Fitting a nanobody to a bacterial carrier domain

An oily surface bordered by acidic loops sets a binder two tasks: covering the nonpolar side chains, and meeting the polar rim without burying an unpaired charge. Such a site lay on the target here, a carrier domain-containing protein from Phyllobacteriaceae, and the binder was a nanobody. All structures and effects on binding were computed, and none was measured.

Target sequence: MHLDKTHAVRAALSDLLIERGQSPHFGDTDSLFDSGRLDSLAAVKLLMMLESEFGLDLSDPDFEIARIDSLAAILDLVGEGAPA

Starting nanobody: EVQLVESGGGLVQPGGSLRLSCAASGRNIGWDAMAWYRQAPGKGRELVAGIDILRRTVYADSVKGRFTISRDNAKNTLYLQMNSLRPEDTAVYYCAAVLAYLEEDEWSDPSLWAYWGQGTLVTVSS

Predicted structure:
């Protein structure tokens, strides 16, 4: 299950980068939104995918944009349950 | 249950300032597009200002340079700083939220917003 999440999220991020004319290649901790590589449309698309595919709870009060700013952060957000 | 609660309205003289707040509960607004709308007596609701998840902003032409929208995600609160107020700014001000990407012309469509507050009255009177 965790491995499936990693491949799905990586593919989604690569597709979003390509849609913006950006390189689809990135390191696991590279900043994708704060760096400007992805935009607000990409952020909304990603959140909808995380909710629909992985059950991300959009009512979670601990949201910050940093929680989705890299592959590593996204996997932590969806793979091990909500951080306290 | 999602609630948006506006506050900070009141009576102010022309040229004065007010800061409106919209406190959210039951929902993390850090994921949302958010907006301030206003409704003057006998008129429809109109967009005042909007801000998206990455803090990009839009403003109605009538308020540009005078009003500033901002958000504090840690406090789950949206703000509207209103300066140089005019009598025509008198209205009930509403906070609105939706998880969506909005095209520039969609910000002004009240039907696209999922959640609304009850409103706070601003009166600008000489």

Residues are numbered sequentially along each chain, without an antibody numbering scheme. The target's helices supplied Ser40 and the nonpolar Leu41, Ala43, Val44, Leu47, Met48 and Ile65, while its loops added Leu58, Pro61, Phe63 and the acidic Asp39 and Asp60. The nanobody met this surface with its three binding loops, CDR1 to CDR3. Each mutant was made from, and compared with, the best nanobody so far, called the working design.

1. Ile53Tyr and Tyr101Leu changed a CDR2 residue lying against target Ser40, Ala43 and Phe63 and a CDR3 residue covering target Ser40, Leu41 and Val44. The mutant was predicted to bind more weakly. It could not be placed reliably, so crowding at position 53 could not be distinguished from the loss of the ring at 101.

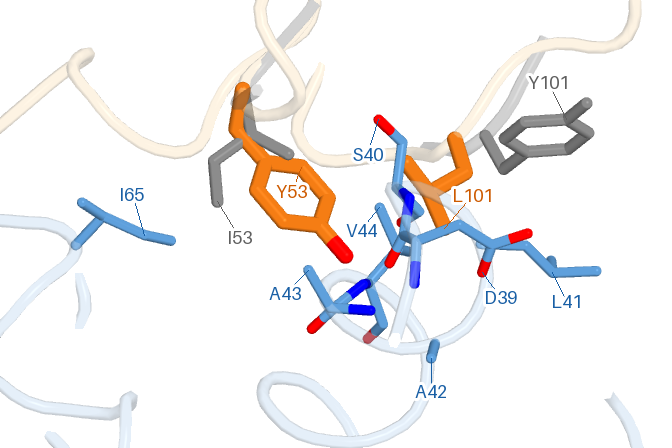
Ile53Tyr and Tyr101Leu are overlaid on the earlier pose, with old side chains gray, new ones orange and target residues, including Ser40, Ala43 and Val44, blue. Here and below, any dashes link polar atoms that lie close in one sampled model; the text counts only contacts that most of the models share.

2. Trp31Leu replaced a CDR1 tryptophan that touched target Leu47, Leu58 and Phe63 and hydrogen-bonded to the Leu58 backbone. Predicted binding was stronger, and this became the working design. Leucine kept the nonpolar contacts without the hydrogen bond. Binder Asn28 traded packing against target Phe63 for a bond to its backbone, while binder Ile53 and Leu54 lost contact with target Phe63 and Ile65, respectively. The smaller side chain may have let CDR1 settle more favorably.

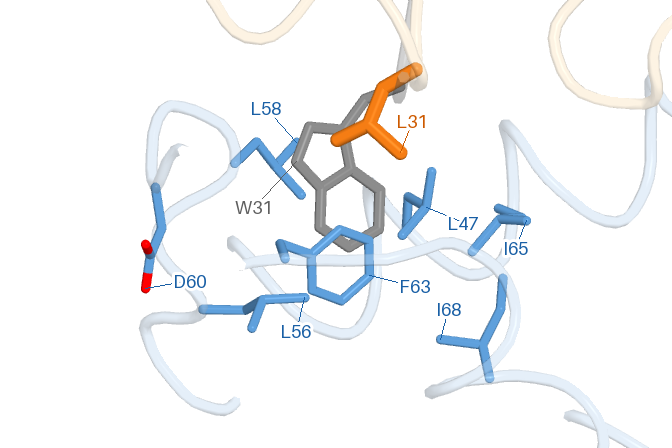
Trp31Leu is shown beside target Leu47, Leu58 and Phe63.

3. Asn28Gly, Leu31Val and Tyr101Met came together. Binder Asn28 had bonded to the backbone of target Asp60 and Phe63, Leu31 had occupied the target's Leu47 patch, and Tyr101 had covered its Ser40 helix. By the model, binding was far less likely. No dependable arrangement emerged, and any of the three changes could have been responsible.

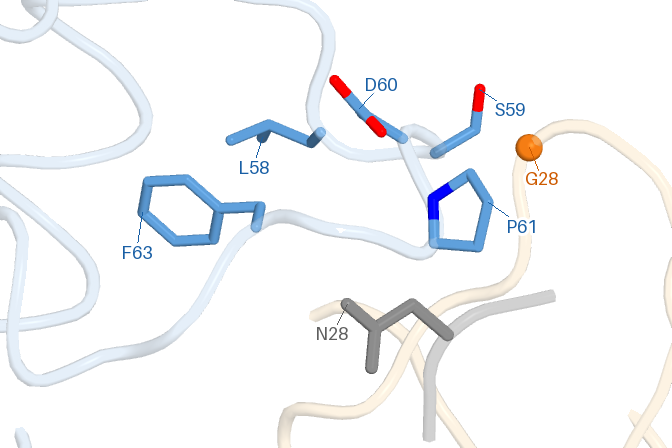
Asn28Gly is overlaid on the earlier pose near target Asp60, Pro61 and Phe63.

4. Ala100Asn and Glu103Pro altered CDR3, where the alanine had grazed target Val44 and the glutamate had no lasting contact. The pair was expected to reduce affinity. Binder Asn100 and Ile53 now rested against target Val44, but binder Asn28 lost its backbone bonds and its contact with target Pro61. Proline restricts backbone shape and might have shifted the fit, though it was not tested alone.

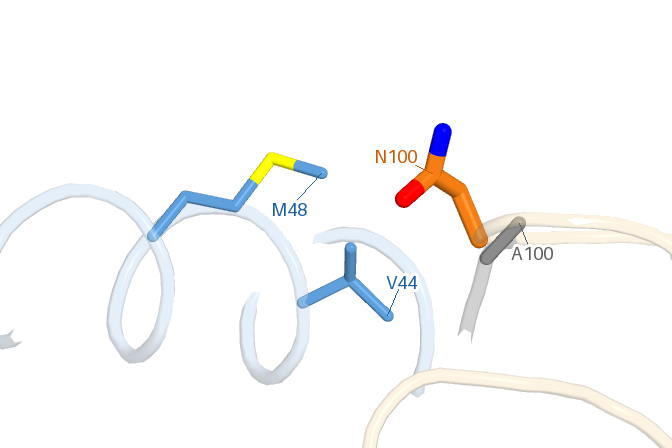
Ala100Asn is shown with target Val44 and Met48.

5. Leu54Gly, Ala100Tyr and Tyr101Val changed a leucine touching target Phe33, Asp39 and Ser40, along with the two CDR3 residues beside target Val44. Predicted binding was much weaker. The complex was too uncertain to interpret, although shrinking positions 54 and 101 plausibly removed useful packing.

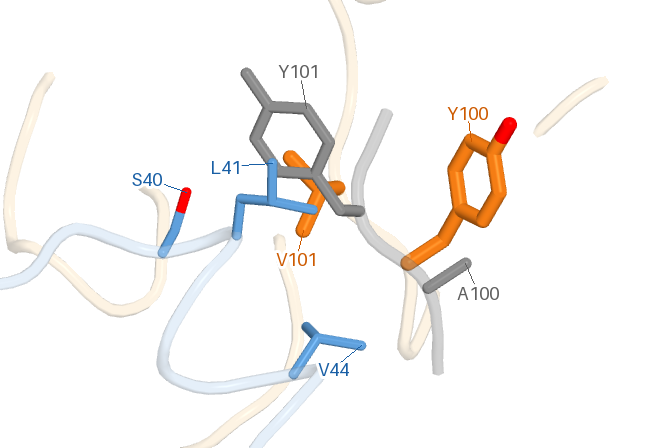
Tyr101Val and Ala100Tyr are shown with target Ser40, Leu41 and Val44.

6. Leu99Thr replaced a CDR3 leucine that leaned on target Met48. This single mutation was expected to reduce affinity sharply. No trustworthy contacts could be read, but a short, polar threonine probably made a poor substitute against the nonpolar methionine.

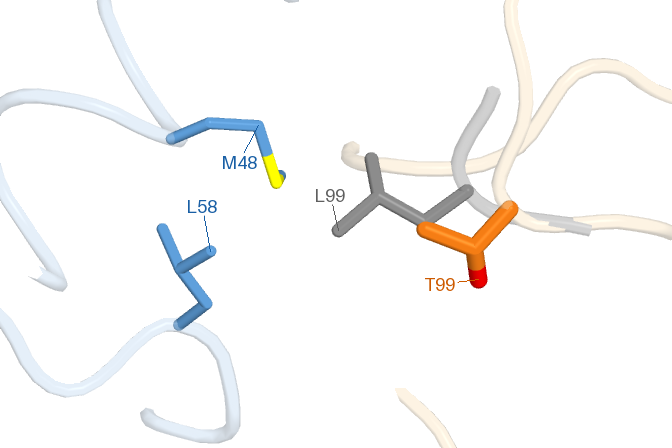
Leu99Thr is shown near target Met48 and Leu58.

7. Leu31Phe, Arg55Gly and Trp107Leu changed the leucine among target Leu47, Leu58 and Phe63, plus two residues without persistent target contacts. The mutant was predicted to bind far more weakly, and its position was unresolved. The ring may have fitted poorly, or the other mutations may have disturbed the nanobody's loops.

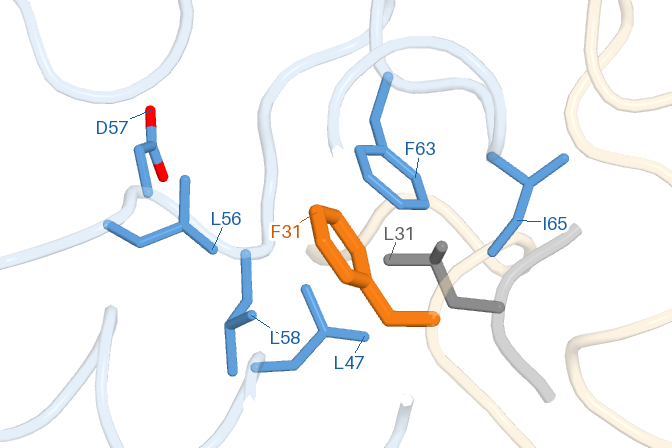
Leu31Phe is shown among target Leu47, Leu58 and Phe63.

8. Leu31Trp, Ala100Thr and Asp109Asn replaced that same leucine, the alanine brushing target Val44, and an aspartate with no regular target partner. The model made binding much less likely. Tryptophan regained its bond to the target Leu58 backbone, and binder Leu54 again reached target Ile65, while Thr100 and Asn109 added no contact. The direction agreed with mutant 2, but these contacts did not explain the size of the loss.

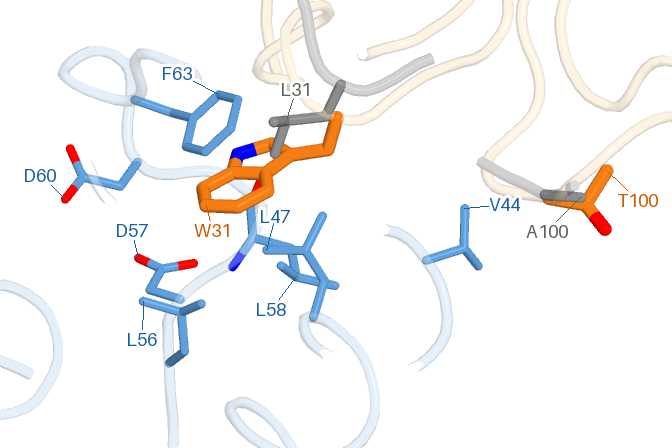
Leu31Trp and Ala100Thr are shown with target Val44, Leu47, Leu58 and Phe63.

9. Leu31Trp was next paired with Ala33Leu, changing the leucine on the target's Leu47 patch and an alanine without steady target contact. Predicted binding was weaker. Tryptophan covered the same patch and binder Leu54 regained target Ile65, but Leu33 found no partner and binder Asn28 lost its bond to target Phe63. This again suggested that leucine suited CDR1 better.

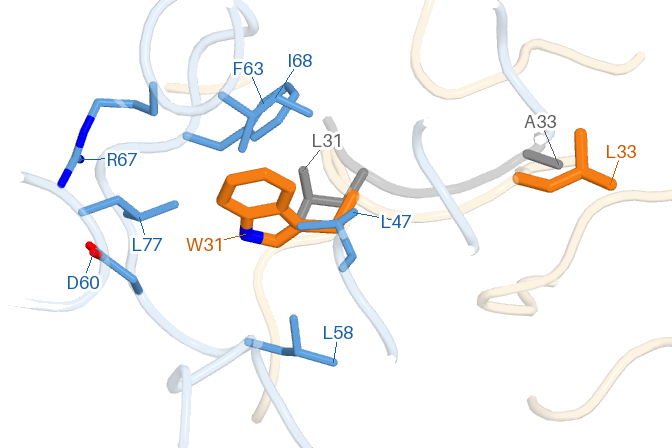
Leu31Trp and Ala33Leu are shown with target Leu47, Leu58 and Phe63.

10. Leu54Lys, Arg56Gln and Tyr101Arg surrounded target Ser40, which the leucine and tyrosine had pressed against and the arginine had only skimmed. The mutant was far less likely to bind, by the model, and had no reliable placement. Despite nearby target Asp39, positive charges at 54 and 101 apparently did not replace the original packing in this combination.

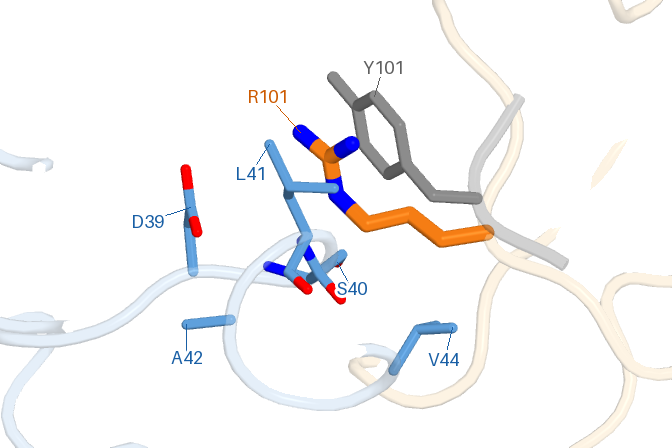
Tyr101Arg is overlaid on the earlier pose near target Asp39, Ser40, Leu41 and Val44.

11. Asn28Asp changed only the CDR1 residue that bonded to the backbone of target Asp60 and Phe63 and touched Pro61. Predicted binding became far weaker. Although no convincing complex emerged, chemistry suggested a reason: aspartate has nearly the same shape, but lacks the amide's hydrogen-bond donor and would bring negative charge toward target Asp60 and Asp62.

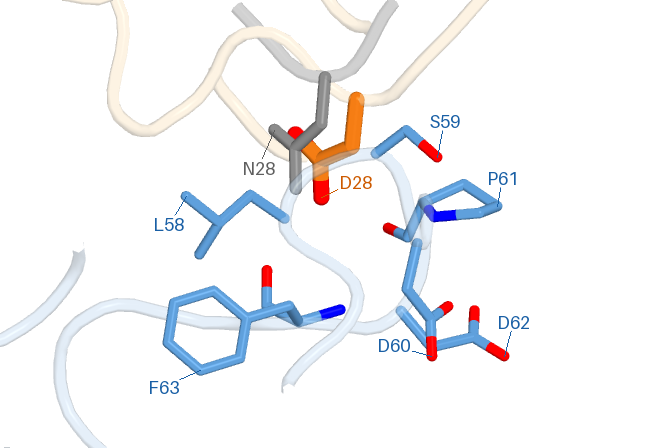
Asn28Asp is overlaid on the earlier pose beside target Asp60, Pro61, Asp62 and Phe63.

12. Arg56Asn, Val58Asn and Ala100Asn replaced an arginine skimming target Ser40, a valine without lasting contact, and the alanine near target Val44. The mutant was predicted to bind more tightly, and all three mutations entered the working design. Binder Asn56 hydrogen-bonded to target Ser40, whereas Asn58 stayed unengaged and Asn100 only grazed target Val44. The new bond was a plausible cause, though no mutant isolated it.

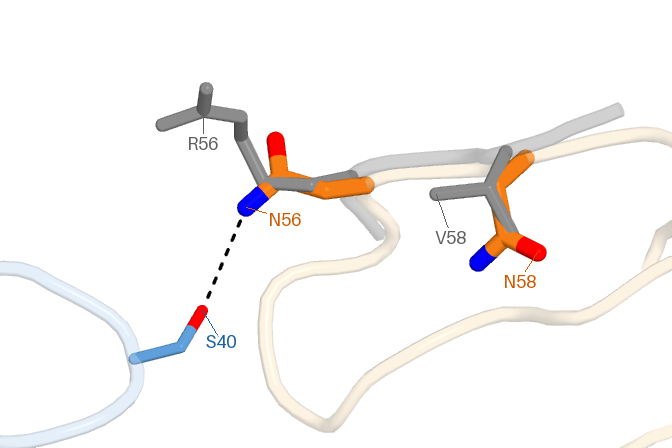
Arg56Asn and Val58Asn are shown with target Ser40.

13. Ala33Val and Met34Ala changed neighboring CDR1 residues, neither in steady contact with the target. Together they were expected to enhance affinity, and both were carried forward. The new residues made no steady contact either, leaving the gain unexplained; altered packing within the nanobody was one possibility.

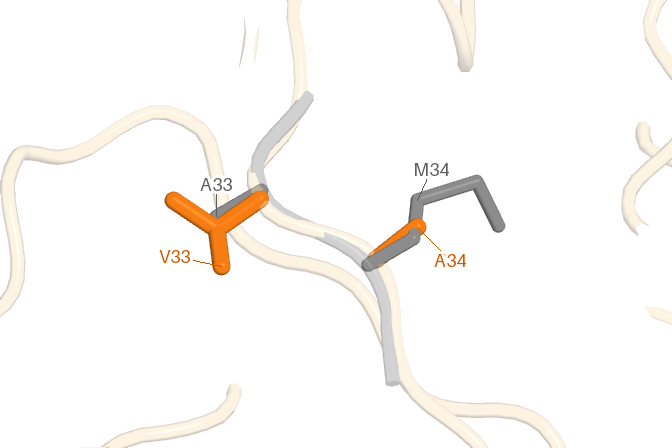
Ala33Val and Met34Ala are shown with no target residue close enough to draw.

14. Asn28Ser and Tyr101Ile replaced the asparagine bonded to the target's Asp60 loop and the tyrosine then resting on target Ser40 and Leu41. Binding was much less likely, by the model, and the geometry was uncertain. Serine may have been too short to bridge the backbone groups, and isoleucine may have lacked the ring's reach.

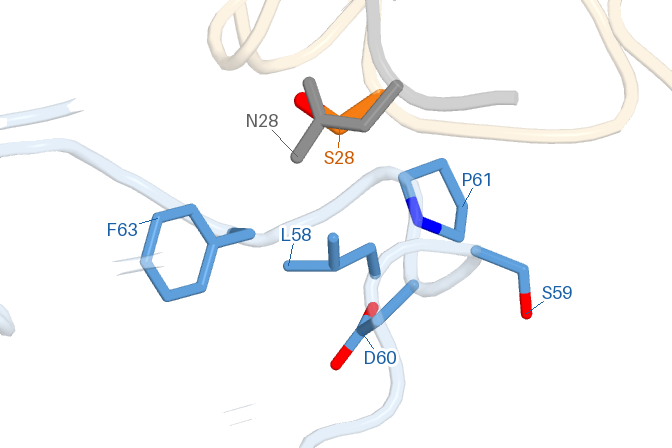
Asn28Ser is shown beside target Ser59, Asp60, Pro61 and Phe63.

15. Asn56Leu, Asn100Met and Tyr101Gln changed residues that had, respectively, bonded to target Ser40, brushed Val44, and covered Ser40 and Leu41. The mutant was predicted to bind much more weakly. Leu56 lost the hydrogen bond, Met100 remained marginal, and Gln101 retained only target Leu41. Binder Leu31 also lost target Leu47. A loosened hold around target Ser40 probably contributed.

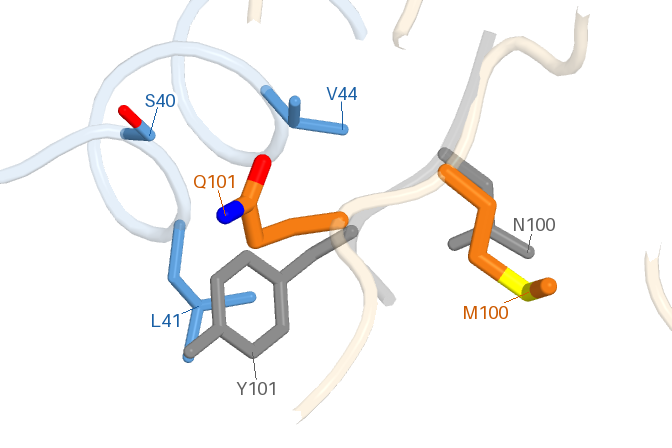
Tyr101Gln and Asn100Met are shown with target Ser40, Leu41 and Val44.

16. Asp52Thr and Ile53Trp replaced an aspartate hydrogen-bonded to target Ser40 and an isoleucine nestled against target Ser40, Ala43 and Ile65. The pair was expected to reduce affinity greatly. With no credible placement to inspect, both a lost bond and excess bulk remained possible explanations.

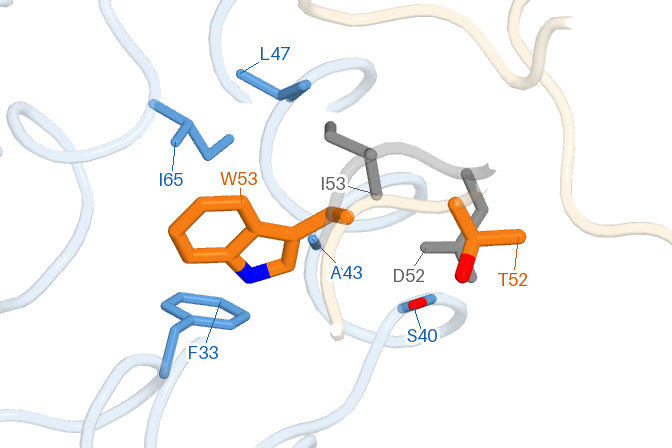
Ile53Trp and Asp52Thr are overlaid on the earlier pose near target Ser40, Ala43 and Ile65.

The best design overall was mutant 13, carrying Trp31Leu, Ala33Val, Met34Ala, Arg56Asn, Val58Asn and Ala100Asn. Its predicted binding was far stronger than that of the starting nanobody, although confidence in its interface was only moderate.

Final nanobody: EVQLVESGGGLVQPGGSLRLSCAASGRNIGLDVAAWYRQAPGKGRELVAGIDILRNTNYADSVKGRFTISRDNAKNTLYLQMNSLRPEDTAVYYCAAVLNYLEEDEWSDPSLWAYWGQGTLVTVSS

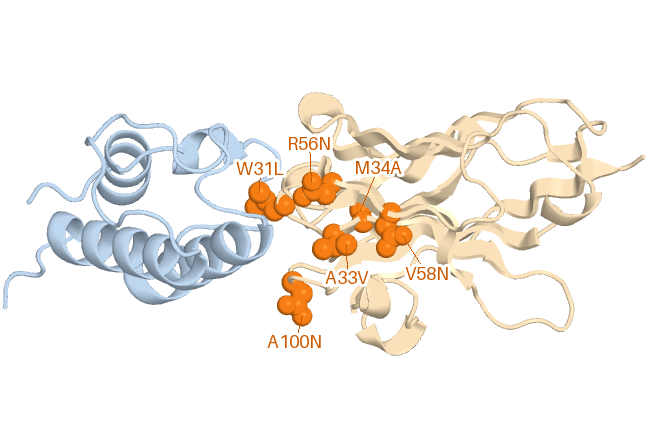
The final complex is shown with the target pale blue, the binder pale orange and side chains that differ from the start as orange spheres.

The predictions favored moderately sized nonpolar side chains on the oily surface: binder Leu31 against target Leu47, Leu58 and Phe63, and binder Leu99 against target Met48 and Leu58. At the rim they favored a neutral amide, binder Asn28, bonding to the backbone of the acidic loop. Around target Ser40, the preferred design combined short hydrogen-bonding partners, binder Asp52 and Asn56, with packing from Ile53, Leu54 and the aromatic Tyr101, though these positions were changed only in combinations. Binder Val33 and Ala34 were favored as a pair. The clearest choices to avoid, by the model, were aspartate at binder position 28, tryptophan at 31 and threonine at 99; less certainly, so were large rings at 53 and replacement of Leu54 or Tyr101.